Clostridial LXG-Domain Protein: Finding What an Antibody Fv Needs at a Helical, Acid-Rich Surface

Our target was an LXG domain-containing protein from Clostridium, and the binder was an antibody Fv, a heavy and a light variable domain. Every structure and every verdict on binding here came from computation; nobody measured any of it at the bench. I marked binder residues H: or L: for their chain, left target residues without a prefix, and counted positions sequentially along each chain as shown.

Target sequence: MDKQIELKRLIADFNVVVNRLNKADKYFNNESDRKCTDEDFEKFEPTYTSLLKQASEFANRIENFIGRPLTTYESLHGINI

Starting design: VH: QVQLQQSDAELVKPGASVKISCKASGYTFTDKKLHWAKQKPEQGLEWIGYIDPDDGETKYNEKFKGKATLTADKSSSTAYMQLNSLTSEDSAVYFCKRRNLGHWGQGTTLTVSS VL: DIQMTQSPASLSVSVGETVTITCRASENIYRNIAWYQQKQGKSPQLLVYAMARLKDGVPSRFSGSGSGTQYSLKINSLQSEDFGSYYCQHDEDGVYTFGGGTRLEIK

The starting design sat across the target's helices and one short loop. On the heavy side, H:Arg98 and H:Arg99 in CDR-H3 formed salt bridges with target Glu31 and Glu45, H:Asn100 lay against Phe41, and H:Asp31 in CDR-H1 rested on Asp38. On the light side, L:Tyr30 and L:Arg31 in CDR-L1 covered the stretch around Ser56, with L:Arg31 also salt-bridged to Glu63. The framework residue L:Tyr49 hydrogen-bonded to Asp25 and Asn29, and L:Arg53 in CDR-L2 reached Asn22, Asp25 and Leu76.

Trial 1. With H:Asn100 to Ser, in CDR-H3, binding was predicted to hold steady versus the running best, which stayed as it was. The asparagine had rested on target Phe41; the shorter serine kept no lasting contact. I would infer that the asparagine's touch on that ring was worth little.

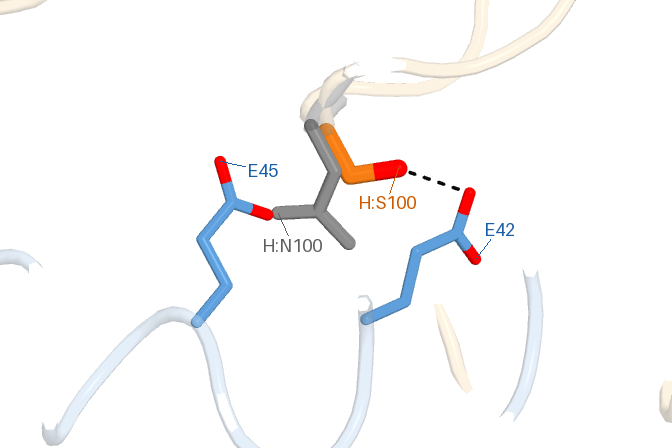
Close-up of H:Asn100 to Ser near target Glu42 and Glu45, with the old side chain gray, the new one orange, target residues blue, and the old binder laid onto the new pose. Here and below, any dashes link polar atoms that lie close in one sampled model; only those that persist from model to model count as bonds in the text.

Trial 2. Given H:Asn100 to Gln, the model would expect binding that was unaltered, and the change was not carried forward. The longer amide also lost Phe41 and settled on nothing else. Elsewhere, L:Asp56 came close to target Glu31, a pairing of like charges. Extra length, it seems, found no useful partner here.

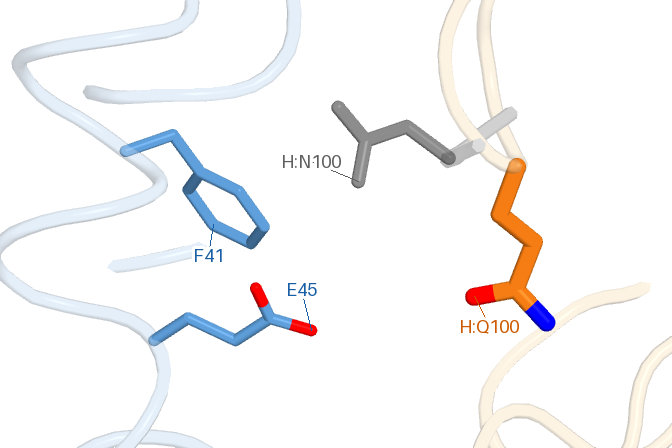
Close-up of H:Asn100 to Gln, with target Phe41 and Glu45.

Trial 3. Two neighbours in CDR-L2 changed together, L:Arg53 to Thr and L:Leu54 to Met. The way I saw it, the pair was a predicted loss for binding, and the running best stood. The arginine had formed a salt bridge with target Asp25, hydrogen-bonded to Asn22 and lain along Leu76, while L:Leu54 only grazed Asn29. The variant's pose was too uncertain to read its contacts. Losing the arginine's charge is a plausible cause, but the two changes were never separated.

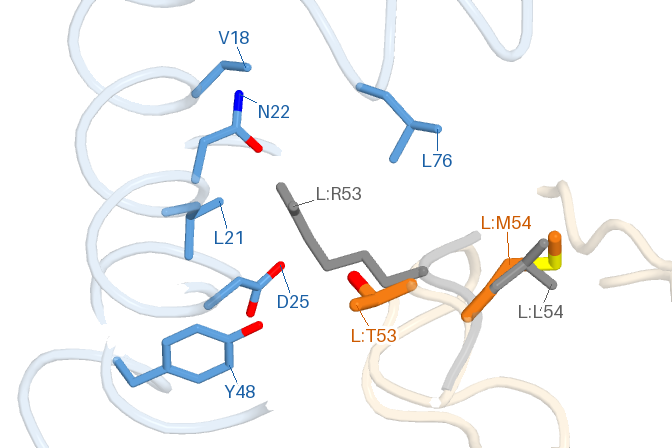
Close-up of L:Arg53 to Thr and L:Leu54 to Met, the variant laid onto the earlier design's pose, with target Val18, Leu21, Asn22, Asp25, Tyr48 and Leu76.

Trial 4. With L:Tyr30 to Glu, in CDR-L1, the overall complex seemed just as tightly bound in the prediction, and the tyrosine was retained. Its ring had covered target Lys53, Ser56 and Glu57. The glutamate lost that cover but kept the backbone hydrogen bond to Ser56. L:Arg31 also picked up a hydrogen bond to Asn60, while L:Asn32 let go of Leu52. Perhaps the surviving backbone bond and these shifts balanced the lost ring.

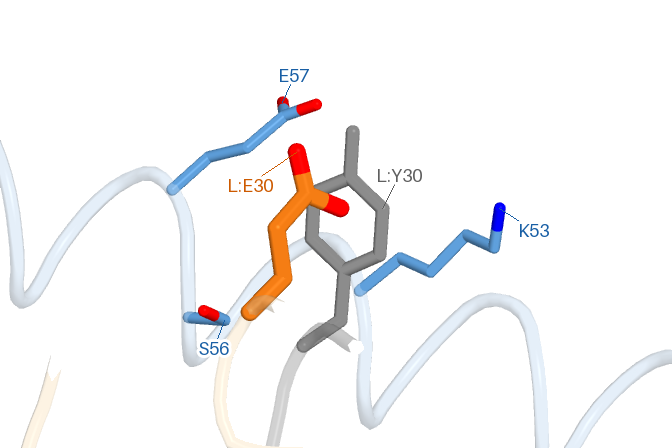
Close-up of L:Tyr30 to Glu, with target Lys53, Ser56 and Glu57.

Trial 5. When H:Asn100 to Asp was introduced, the complex with the target was predicted to be no different, so the running best did not move. Once more the contact with Phe41 disappeared with nothing steady in its place, and L:Arg53 no longer lay against Asp25. With serine, glutamine and aspartate all level, I would infer that this position was tolerant.

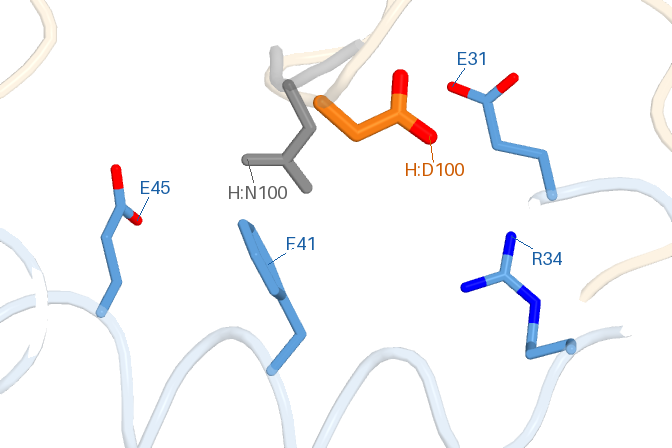
Close-up of H:Asn100 to Asp, with target Glu31, Arg34, Phe41 and Glu45.

Trial 6. With L:Tyr49 to Trp, in the light-chain framework beside CDR-L2, binding was predicted to deteriorate versus the running best, and the tyrosine stayed. It had hydrogen-bonded to target Asp25 and Asn29 while lying against both. The tryptophan could not be placed with confidence, so its contacts say nothing. One possible reason is size: tryptophan is aromatic too, but bulkier, and it lacks the hydroxyl.

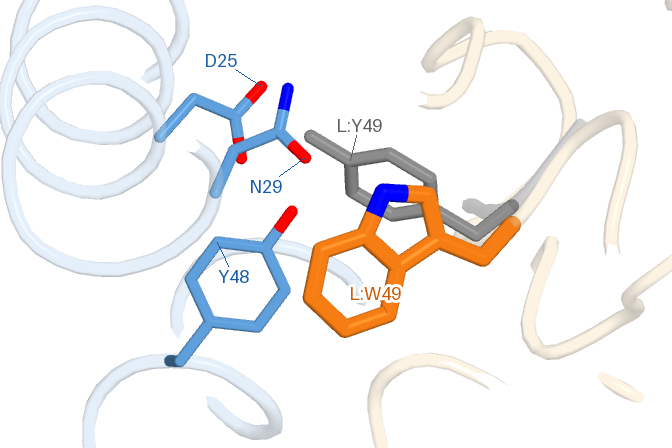
Close-up of L:Tyr49 to Trp, the variant laid onto the earlier design's pose, with target Asp25, Asn29 and Tyr48.

Trial 7. Given H:Thr28 to Arg, in CDR-H1, the model would expect binding that was unaltered, and the threonine was kept. The threonine had made no steady contact. The arginine, though positive and facing an acidic stretch, only grazed target Glu39. A favourable charge probably counts for little when it makes so slight a contact.

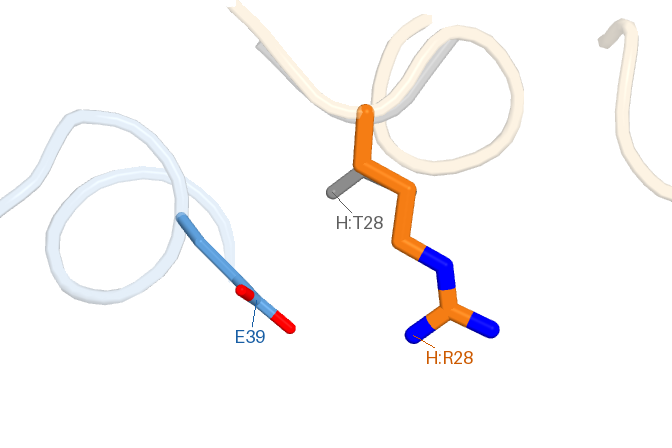
Close-up of H:Thr28 to Arg near target Glu39, with the old binder laid onto the new pose.

Trial 8. The way I saw it, H:Asp31 to Glu, also in CDR-H1, was a non-event for predicted binding, and the running best was unchanged. The aspartate had rested on target Asp38; the longer glutamate moved to Glu39, acid against acid. My inference is that the change kept the same awkward negative charge and simply gave it a new neighbour.

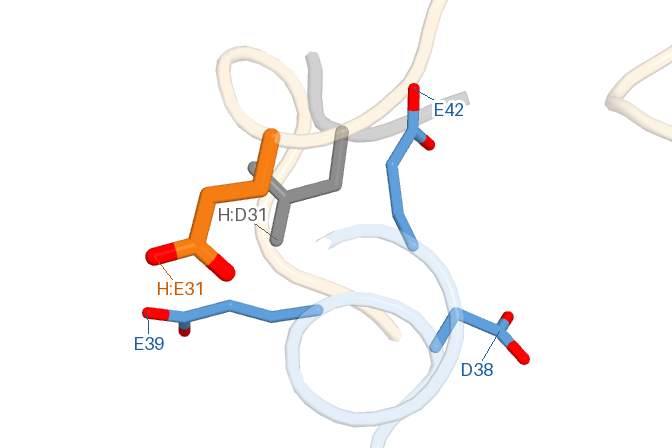
Close-up of H:Asp31 to Glu, with target Asp38, Glu39 and Glu42.

Trial 9. With L:Arg31 to Phe, in CDR-L1, the overall complex seemed far more tightly bound in the prediction, and this phenylalanine was carried forward. The arginine had touched Ser56 and formed a salt bridge with Glu63. The phenylalanine gave up that bridge and spread over target Leu52, Ala55, Ser56 and Ala59. The likely reason is that this largely nonpolar patch suits a greasy aromatic ring better than a charge.

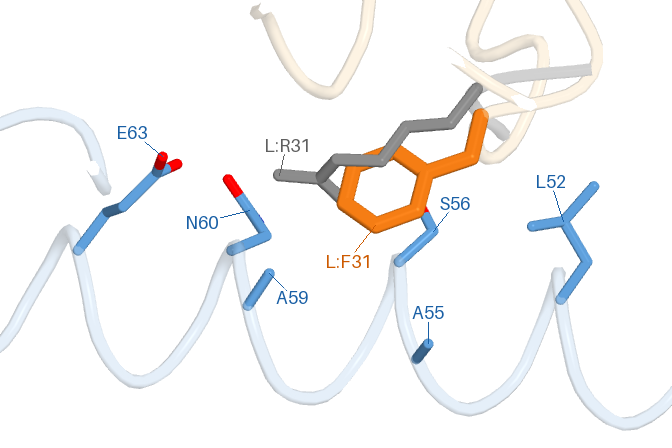
Close-up of L:Arg31 to Phe, with target Leu52, Ala55, Ser56, Ala59, Asn60 and Glu63.

Trial 10. When L:Met51 to Phe and L:Asp56 to Tyr, both in CDR-L2, were introduced together, the complex with the target was predicted to be no different, and neither was kept. L:Phe51 settled on Ser75 and Leu76, where the methionine had only grazed Ser75. L:Tyr56 lay over Asn29, Asn30 and Glu31, but the aspartate's hydrogen bonds to Asn30 and Ser32 were gone. The exchange may have evened out; the contacts do not settle it.

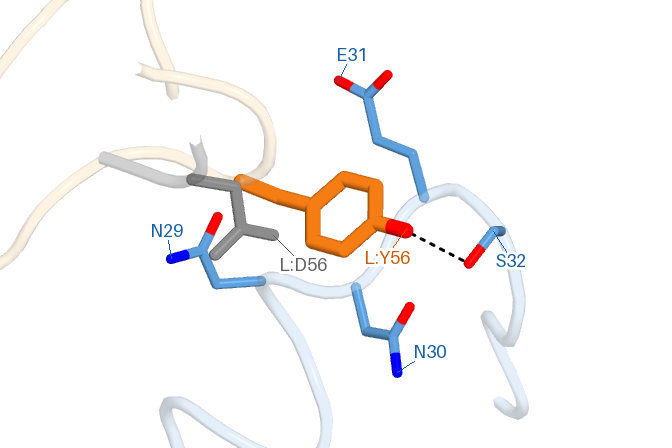
Close-up of L:Asp56 to Tyr, with target Asn29, Asn30, Glu31 and Ser32.

Trial 11. With L:Tyr49 to Arg, binding was predicted to deteriorate versus the running best, and the tyrosine held its place. In the running best it hydrogen-bonded to target Asp25 and lay against it. The arginine built a salt bridge to that same aspartate and rested on Asn29, yet still ranked worse. Presumably the new charge pair did not make up for the lost aromatic ring.

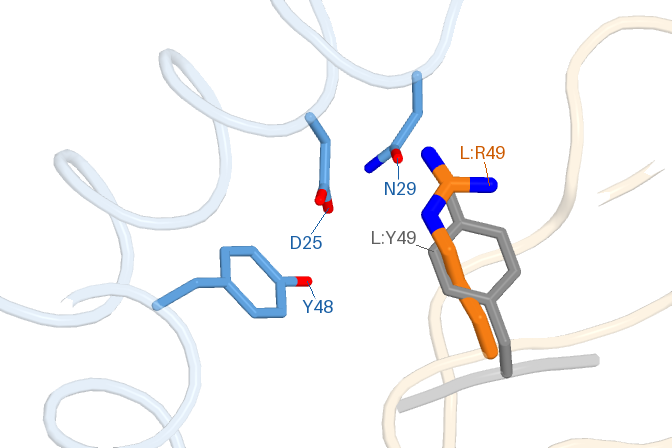
Close-up of L:Tyr49 to Arg, with target Asp25, Asn29 and Tyr48.

Trial 12. Given L:Tyr49 to Ile, the model would expect binding that was greatly diminished, and the change was dropped. The isoleucine only brushed Asp25 and Tyr48, and on the heavy chain H:Asp31 and H:Lys32 lost their hold on Asp38 and Phe41. An aliphatic side chain cannot hydrogen-bond to an aspartate, which probably explains part of the fall.

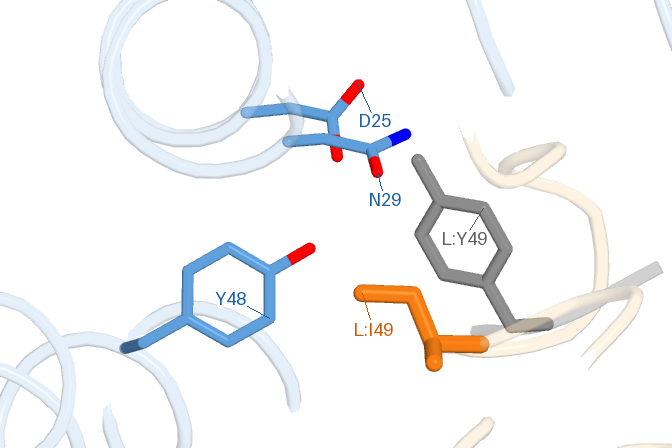
Close-up of L:Tyr49 to Ile, with target Asp25, Asn29 and Tyr48.

Trial 13. Two light-chain changes came together, L:Phe31 to Ile and L:Tyr49 to Thr. The way I saw it, the pair was a large predicted loss for binding, and neither was kept. Before, the phenylalanine covered Leu52, Ala55, Ser56 and Ala59, and the tyrosine held Asp25. Afterwards neither residue had a trustworthy position. Both changes removed an aromatic ring, a likely factor, but the blame cannot be divided between them.

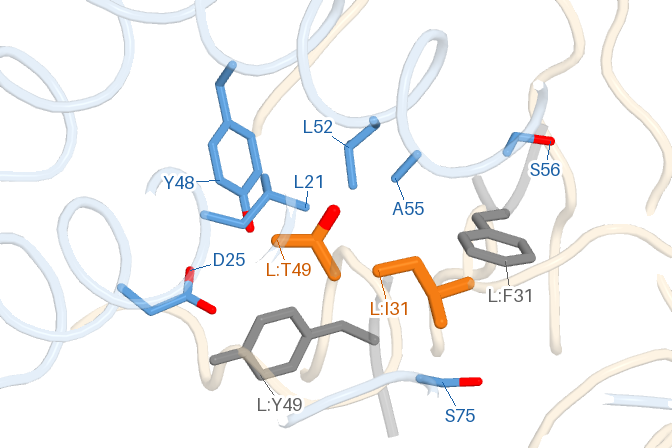
Close-up of L:Phe31 to Ile and L:Tyr49 to Thr, with target Leu21, Asp25, Tyr48, Leu52, Ala55, Ser56 and Ser75.

Trial 14. With H:Asp31 to Ser, in CDR-H1, the overall complex seemed more tightly bound in the prediction, and the serine joined L:Phe31 in the running best. The aspartate had sat with its negative charge near target Asp38 and Glu42. The serine still rested on Asp38, without the charge. Relief from that repulsion is the natural inference.

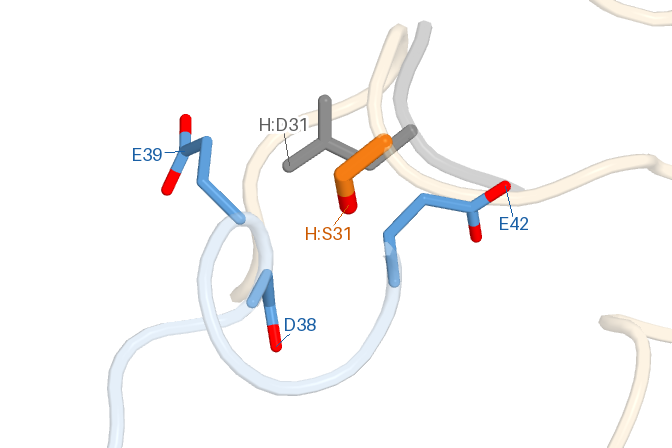
Close-up of H:Asp31 to Ser, with target Asp38, Glu39 and Glu42.

Trial 15. When H:Lys32 to Phe, in CDR-H1, and L:Asn32 to Tyr, in CDR-L1, were introduced together, the complex with the target was predicted to be tighter, and both were carried forward. The lysine had touched Phe41 but sat near the like-charged Arg34; the phenylalanine lay on Asp38 and Phe41. The asparagine had only brushed Leu52; the tyrosine covered Thr49, Leu52 and Lys53 and hydrogen-bonded to the backbone of Thr49. The gain came even though H:Arg99 lost its salt bridge with Glu45. Added aromatic contact is the likely reason, though the two shares are unknown.

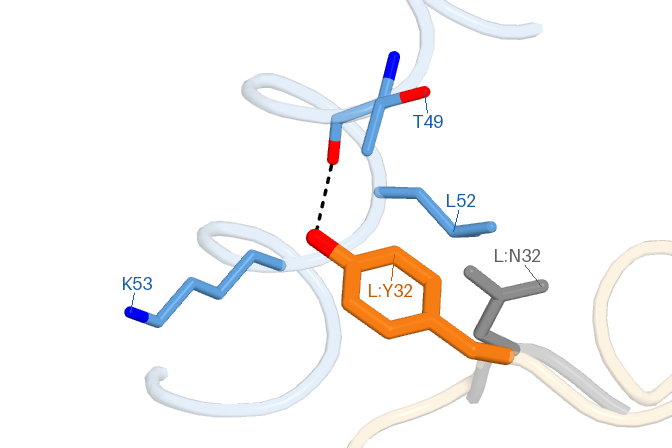
Close-up of L:Asn32 to Tyr, with target Thr49, Leu52 and Lys53.

Trial 16. With H:Tyr27 to Arg, at the start of CDR-H1, binding was predicted to deteriorate versus the running best, and the tyrosine stayed. It had only grazed target Asp38. The arginine formed a salt bridge there but came close to Arg34. Around it, H:Thr28 lost its hydrogen bond to Asp38, H:Phe32 left Phe41, and H:Arg98 lost its salt bridge with Glu31. I would infer that one new charge pair did not pay for those losses.

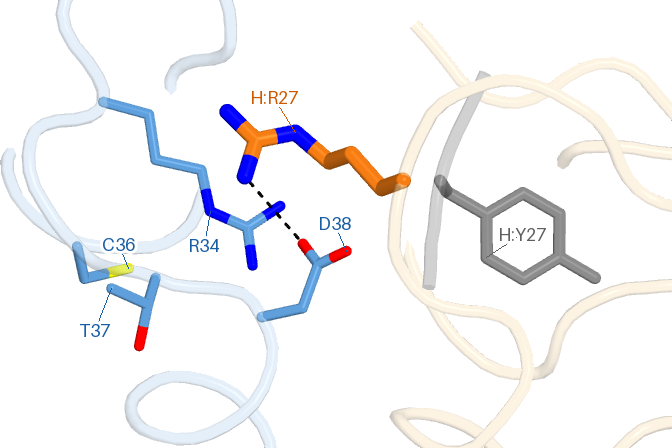
Close-up of H:Tyr27 to Arg, with target Arg34, Cys36, Thr37 and Asp38.

The overall best was therefore the design from trial 15, carrying L:Phe31, H:Ser31, H:Phe32 and L:Tyr32, and it was predicted to bind far better than the start.

Final design: VH: QVQLQQSDAELVKPGASVKISCKASGYTFTSFKLHWAKQKPEQGLEWIGYIDPDDGETKYNEKFKGKATLTADKSSSTAYMQLNSLTSEDSAVYFCKRRNLGHWGQGTTLTVSS VL: DIQMTQSPASLSVSVGETVTITCRASENIYFYIAWYQQKQGKSPQLLVYAMARLKDGVPSRFSGSGSGTQYSLKINSLQSEDFGSYYCQHDEDGVYTFGGGTRLEIK

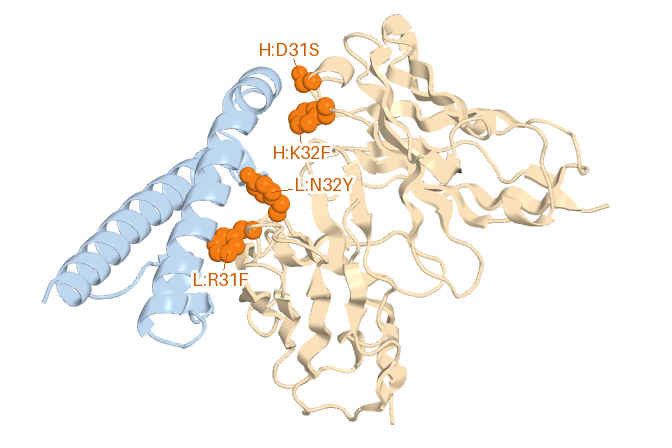
The whole final complex, target pale blue and binder pale orange, with the side chains that differ from the start shown as orange spheres.

What, then, did this target want from a binder? The predictions favored an aromatic residue at L:31, where phenylalanine covered Leu52, Ala55 and Ser56 and far outranked arginine. They favored keeping tyrosine at L:49, beside Asp25: tryptophan, arginine and isoleucine all ranked worse, so neither a ring alone nor a charge alone was enough. At H:31, facing Asp38 and Glu42, they favored a small neutral side chain over an acid. Aromatics at H:32 and L:32 looked good as a pair, and L:Arg53 looked worth keeping, though it was only tested alongside a neighbour.

Other places were forgiving. H:100 accepted serine, glutamine or aspartate, and L:30 accepted glutamate, all without a predicted change, at least in the starting design. The thing to avoid was trusting charge on its own. Acids facing the target's acids were a poor choice at H:31, and new arginines near acidic residues brought no gain at H:28 and a loss at H:27 and L:49. On this surface, the predictions favored well-placed aromatic contact first, with charges kept where they already had a good partner.